Biochemist: The target is a NUDIX hydrolase from an unclassified Desulfovibrio, possibly just one domain of it, and the binder is a nanobody.

Target sequence: MKRQVVCPHCGEPYSSYKNPTPTADVVIYSPDRGVVIISRANEPVGFALPGGFIEEGECAETAAVREMREETGLDVELTGLLGVYSRPDRDPRQHTLTVAFTGRPRNPEALCAGDDAAQAA

Starting nanobody: DVQLVESGGGLVHPGGSLRLSCAASGRTSGIFLMGWFRQAPGKDREFVAAIFWVGGFPYYADSVQGRFTISRDNDKNSVYLQMNSLKPEDTAVYYCAAKLEIGFIANPGGDYYWGRGTQVTVSS

A model of the two together, with the target as the first chain:
């Protein structure tokens, strides 16, 4: 969908496309530690898969591995494609499209402690 | 869309066991995960357990870890919750839930399909 936007320097309008924002998520699983889930702070219920935005110039697989290191401290070997999920209302802030992978941690002991990430058995 | 039918609830003494079942029907081909939430009187609906449909990976709330086991039967589009060592605080209506979209997993908010619920009562 094409939209008019305004240049923040000069105030002149120009046309731009508004597309779904791409993200990558990973189901990180190991038999002895379970699935890695991140907990949203201050939510009564707010668990989600670790994941984040795919950057321009970056393959989805690369973004998935990078985001797992950033969010969980884990070096993740991707083991498969779970699917692509893009329902317009899946994220209340904006329309996102996520590429979801499965993976296993190479360094499971490095999982960051605290409320941001946890494993289930 | 997706219809979910729970069974297996009932009355049990503390320390006892129950097995809940949930069968999915209708448009089931896109299920991302299935699981269970529960709601005690006067409390918010809370997450209990889920299983990712691809790979069969389970996830549990801390309060049930080690006592409950979630499993699936792909041929029947069904999930099961084996509840052992039941406590009075496990008393609730248990709802089967299915998610066809990746999002918040333990949030009872708006993108789950829900069953009608089955009562579990743990009492002396």
């Amino acid at each position: 969908m094409k939209r008019q936007v305004v240049c923040p320097h000069c105030g002149e309008p120009y046309s731009s496309y508004k597309n779904p924002t791409p993200t990558a998520d990973v189901v990180i699983y190991s038999p002895d530690r379970g699935v890695v889930i991140i907990s949203r702070a201050n939510e009564p219920v707010g668990f989600a898969l670790p994941g984040g935005f795919i950057e321009e110039g970056e393959c989805a697989e690369t973004a998935a591995v990078r985001e797992m290191r950033e969010e969980t401290g884990l070096d993740v070997e991707l083991t498969g494609l779970l699917g692509v999920y893009s329902r317009p209302d899946r994220d209340p802030r904006q329309h996102t499209l996520t590429v979801a992978f499965t993976g296993r941690p190479r360094n499971p002991e490095a999982l960051c402690a605290g409320d941001d990430a946890a494993q289930a058995a | 869309d997706v219809q979910l039918v729970e069974s297996g609830g009932g009355l049990v003494h503390p320390g006892g066991s129950l097995r809940l079942s949930c069968a999915a029907s209708g448009r089931t081909s896109g299920i991302f995960l299935m699981g269970w939430f529960r709601q005690a009187p006067g409390k918010d609906r809370e997450f209990v357990a889920a299983i990712f449909w691809v790979g069969g990976f389970p996830y549990y709330a801390d309060s049930v870890q080690g006592r409950f086991t979630i499993s699936r039967d792909n041929d029947k589009n069904s999930v099961y919750l084996q509840m052992n060592s039941l406590k009075p605080e496990d008393t609730a209506v248990y709802y089967c839930a299915a998610k066809l979209e990746i999002g918040f997993i333990a949030n009872p908010g708006g993108d789950y399909y829900w069953g009608r619920g089955t009562q579990v009562t743990v009492s002396s």

What is the site like?

Structural biologist: Numbering sequentially along each chain, the target offers largely hydrophobic strand residues, including V27, Y29, V35, I37, L82 and Y85. Its neighboring loops carry F47, L49, R87 and R90. All structures and binding outcomes here are computed, not measured.

Biochemist: With that nanobody as the baseline, what do I102V and N107Y do in CDR3?

Structural biologist: The modelled interface deteriorates, so the baseline stays. I102 lies against the target's Y85 and T98 and makes a backbone hydrogen bond to its R90, while N107 only grazes its V45. The variant cannot be placed reliably, leaving the cause unclear.

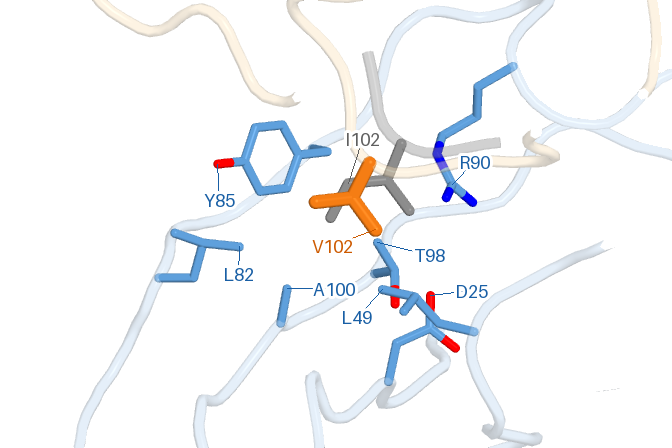
I102V near the target's Y85, R90 and T98, with the old side chain gray, the new one orange and target residues blue. Each close-up shows one of several predicted models, with close polar atoms joined by dashes; a bond that most other predictions lack is treated as absent in the text.

Biochemist: What about V54R in CDR2, together with I102P?

Structural biologist: Here the modelled interface improves, and both mutations enter the baseline. R54 keeps valine's contact with the target's L82 and adds a hydrogen bond to its backbone. P102 gives up the target's T98 but retains Y85 and the R90 bond, and may stiffen the loop. The binder's N107 also gains a bond to the target's F47 backbone. Either mutation could be responsible.

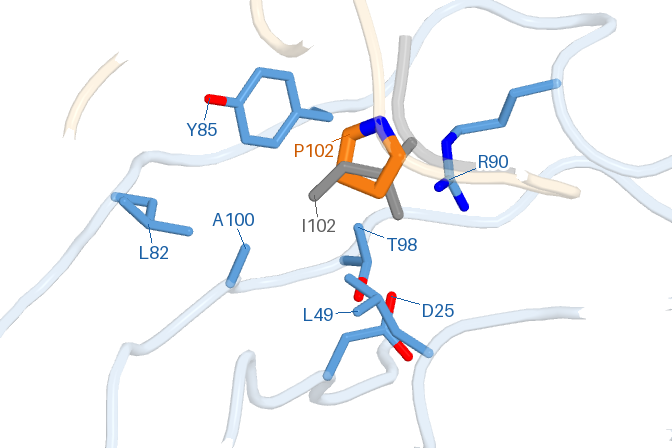
I102P beside the target's Y85, R90 and T98.

Biochemist: And N107H alone?

Structural biologist: It makes the modelled interface deteriorate, so asparagine stays. Histidine trades the hydrogen bond to the target's F47 backbone for one to V45, and rests against G46. The binder's F104 loses the target's A48, suggesting that the bulkier ring disturbs how CDR3 sits.

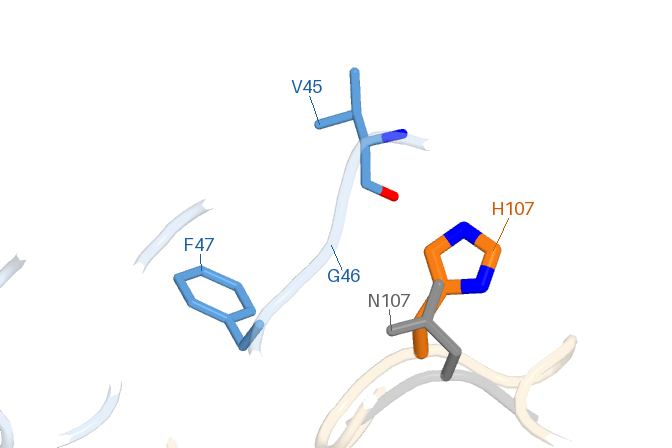
N107H beside the target's V45, G46 and F47.

Biochemist: Suppose we combine F57L in CDR2 with A106L in CDR3?

Structural biologist: The modelled interface deteriorates, and neither is kept. In the baseline, F57 covers the target's V27, Y29 and V35, and A106 touches its F47. Lost aromatic surface or added crowding could matter, but no dependable pose emerges to tell us.

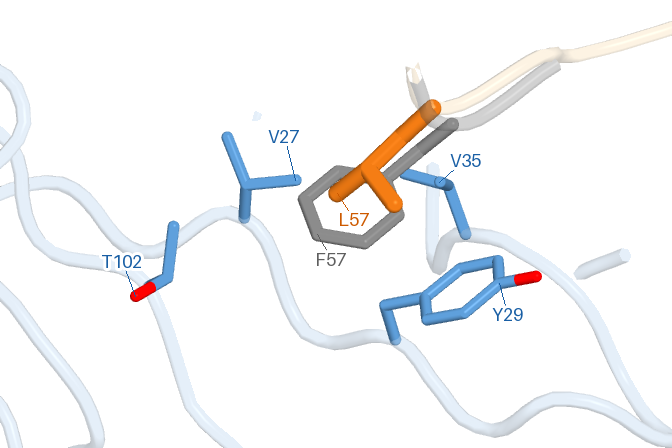
F57L with the target's V27, Y29, V35 and T102.

Biochemist: How does R54M fare?

Structural biologist: Arginine stays, because the modelled interface deteriorates and the pose becomes uncertain. Methionine could still lie against the target's L82, but its side chain cannot donate the hydrogen bond. That is at most a partial explanation, since the original valine cannot either.

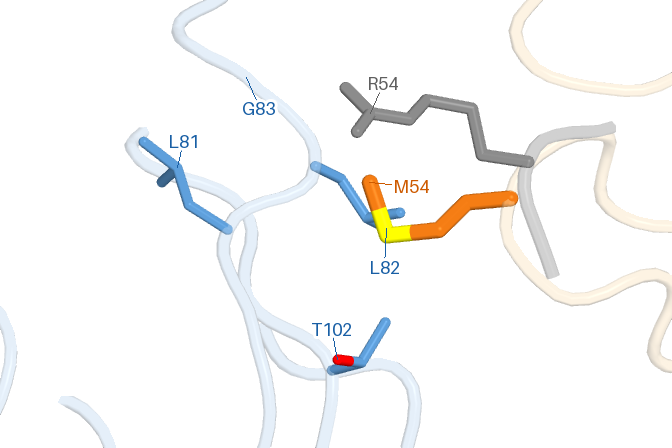
R54M overlaid on the baseline pose, near the target's L81 and L82.

Biochemist: What happens with E101D and G103S in CDR3?

Structural biologist: The pair improves the modelled interface and is carried forward. The shorter D101 loses glutamate's contacts with the target's Y85 and R87 but preserves the salt bridge to R90, which S103 just brushes. The binder's P102 loses its backbone bond, and F104 exchanges the target's G46 and A48 for P92. With so many losses, the contacts do not readily explain the gain.

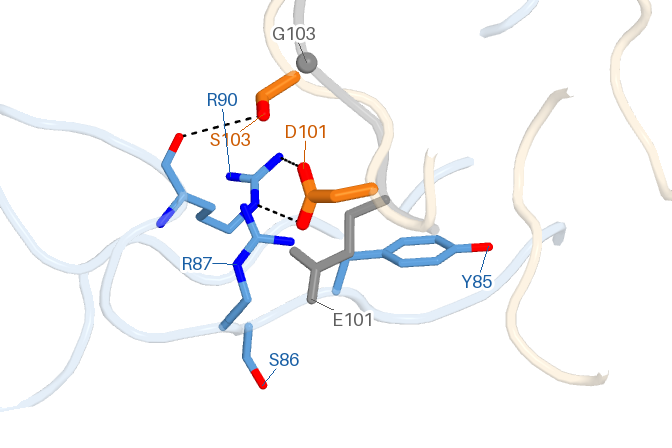
E101D and G103S near the target's Y85, R87 and R90.

Biochemist: Back in CDR2, what does F57W do?

Structural biologist: The modelled interface improves, and tryptophan joins the baseline. By now phenylalanine touches the target's Y29 and T102, whereas tryptophan reaches V27 and V35 as well. This mutation comes alone, so it earns the credit, probably because its broader ring covers more of the hydrophobic strand surface.

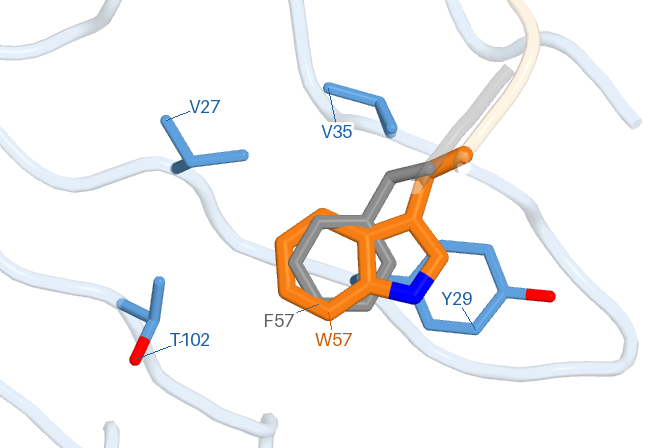
F57W against the target's V27, Y29, V35 and T102.

Biochemist: And S103N with F104V?

Structural biologist: With those, the modelled interface deteriorates, and both are dropped. S103 hydrogen-bonds to the target's R90 backbone in the current baseline, and asparagine does too. Valine, however, touches only the target's P44, where phenylalanine also reaches P92. The binder's F32 loses the target's Y85 as well. Reduced packing is plausible, though this step isolates neither mutation.

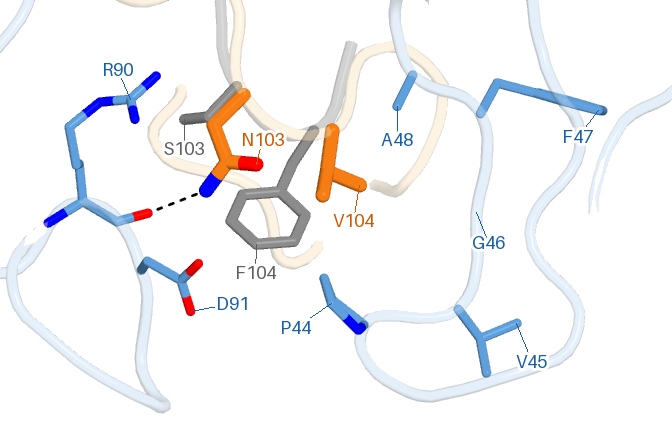
S103N and F104V near the target's P44, F47 and R90.

Biochemist: What if F104Y is paired with D101S?

Structural biologist: The baseline holds, as the modelled interface deteriorates. Serine still touches the target's R90 but has no charge for a salt bridge, and tyrosine keeps its P44 without P92. The binder's D111 also loses a salt bridge to the target's R87. Both charge pairing and packing change, so I cannot single out tyrosine.

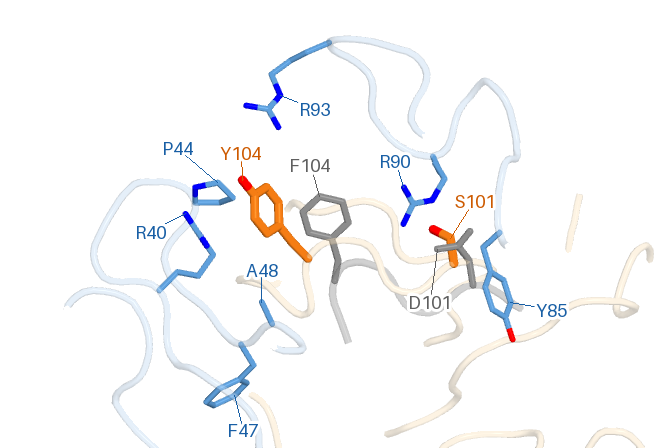
D101S and F104Y near the target's P44, Y85 and R90.

Biochemist: What about F104G by itself?

Structural biologist: The modelled interface deteriorates, so phenylalanine remains. Glycine loses the target's P44 and P92, hardly reaches its F47, and the pose shifts. Aromatic rings often pack well against prolines, and I infer that this one helps seat CDR3.

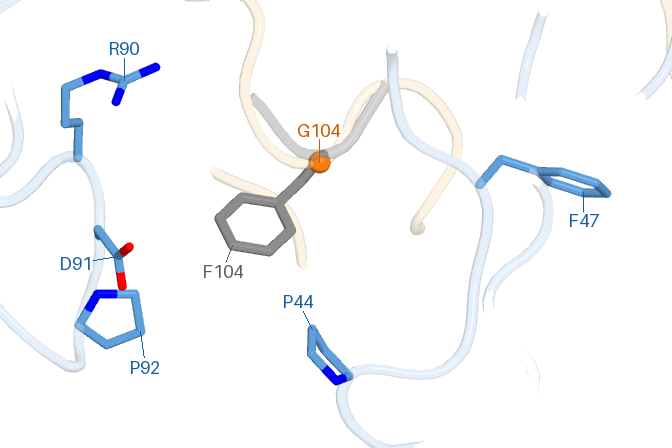
F104G near the target's P44, F47 and P92.

Biochemist: How do F52H in CDR2 and D101M turn out?

Structural biologist: The modelled interface deteriorates sharply, with no trustworthy pose, and both are discarded. Histidine brings polarity where F52 meets the target's hydrophobic V27, V35 and L49. Methionine removes the charge that pairs with its R90. Either could be costly.

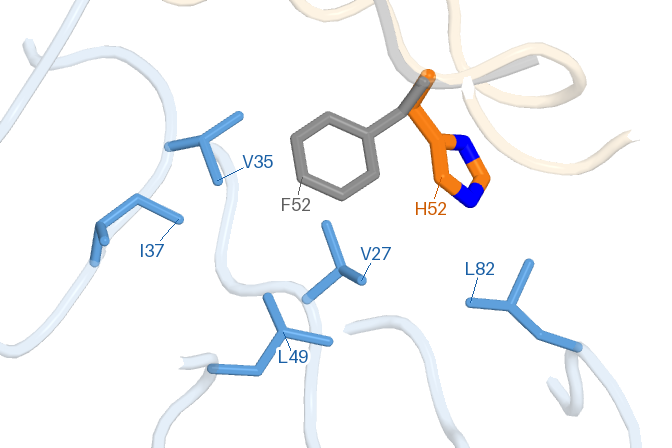
F52H overlaid on the baseline pose, among the target's V27, V35, I37 and L49.

Biochemist: And P58H, also in CDR2?

Structural biologist: Proline stays, since the modelled interface deteriorates. Both residues merely skim the target's V35, proline its A121 too, so direct contacts explain little. CDR3 gains hydrogen bonds, but the binder's F32 loses the target's L49. Proline may help by shaping CDR2.

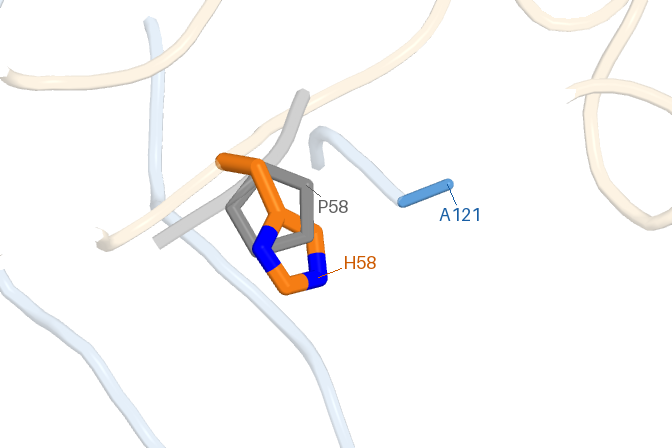
P58H near the target's A121.

Biochemist: What comes of L100D with A106G in CDR3?

Structural biologist: Together they improve the modelled interface and become part of the baseline. Leucine hardly meets the target's Y85, whereas aspartate forms a salt bridge with its R87. Glycine gives up most of alanine's contact with the target's F47, but that residue now touches the binder's own framework F47 and makes a backbone hydrogen bond with the binder's I105. The new charge pair is an attractive explanation, although glycine may also let the loop settle closer.

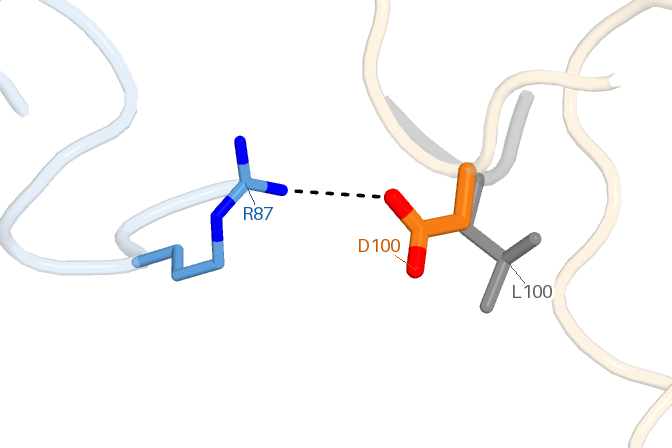
L100D beside the target's R87.

Biochemist: What about Y59R in CDR2 with D101S?

Structural biologist: The modelled interface deteriorates greatly, and neither survives. Arginine still contacts the target's I37, as tyrosine does, but puts a charge beside a hydrophobic residue. Serine rests on the target's Y85, and the R90 salt bridge is gone. Every variant lacking an acid at binder position 101 fares worse, though each carries another mutation.

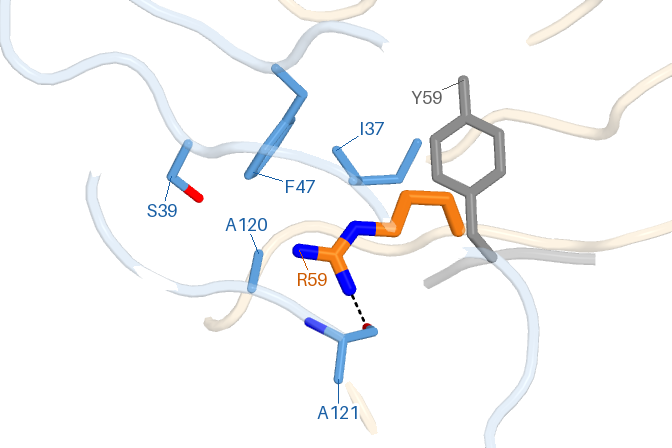
Y59R near the target's I37, F47 and A120.

Biochemist: And F32Y in CDR1 with Y59F?

Structural biologist: A large deterioration of the modelled interface follows, so the baseline is unchanged. One mutation adds a hydroxyl and the other removes one. Y32 keeps the target's L82 and Y85 but loses L49, while F59 still meets its I37. The binder's F52 and I105 lose the target's I37 and A48, respectively. A hydroxyl at 32 may fit that hydrophobic patch poorly, but losing the one at 59 could matter too.

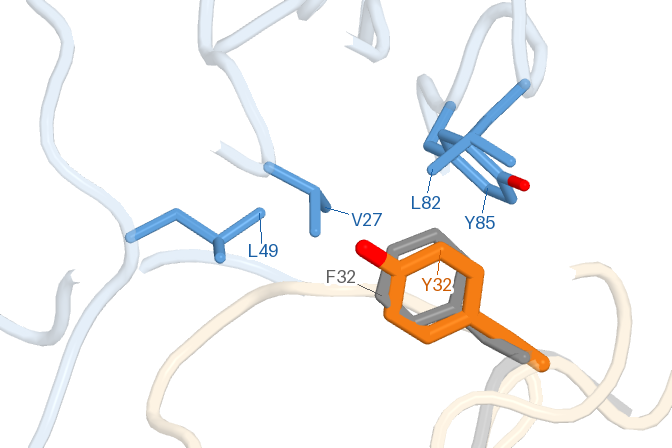
F32Y among the target's V27, L49, L82 and Y85.

Biochemist: Which design comes out best overall?

Structural biologist: The one carrying V54R, F57W, L100D, E101D, I102P, G103S and A106G. Its modelled interface improves greatly over the start, though the prediction is only moderately confident.

Final nanobody: DVQLVESGGGLVHPGGSLRLSCAASGRTSGIFLMGWFRQAPGKDREFVAAIFWRGGWPYYADSVQGRFTISRDNDKNSVYLQMNSLKPEDTAVYYCAAKDDPSFIGNPGGDYYWGRGTQVTVSS

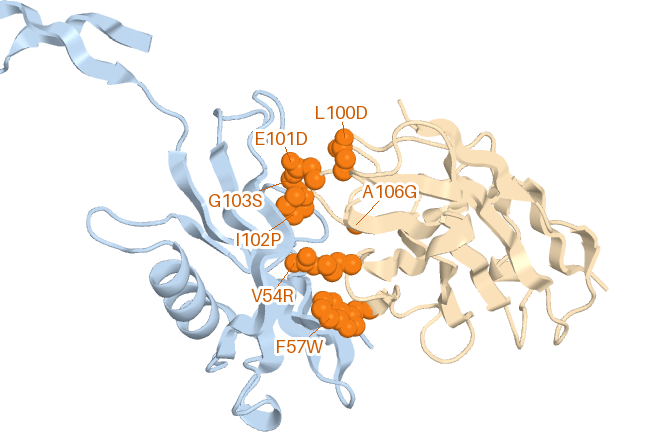
The final complex, with the target pale blue, the binder pale orange and side chains that differ from the start as orange spheres.

Biochemist: So what does this target want from a binder?

Structural biologist: The predictions favor aromatic cover over the target's strands: binder F32 on L49, L82 and Y85, F52 on V27, V35, I37 and L49, Y59 on I37, and especially tryptophan at 57 across V27, Y29, V35 and T102. Alongside them, the binder's R54 lies on the target's L82 and now hydrogen-bonds to the L81 backbone.

In CDR3, they favor aspartates at 100 and 101 facing the target's R87 and R90, with D111 also pairing with R87. Phenylalanine at 104 suits the target's P44 and P92, and I105 sits on its F47, A48 and L49. The binder's compact S103 and N107 supply hydrogen bonds to the target's loop backbones.

They argue against stripping the ring from binder position 104, methionine at 54, and histidine at 58 or 107. More tentatively, because those mutations come in pairs, avoid neutralizing position 101 or adding polarity at 32, 52 or 59.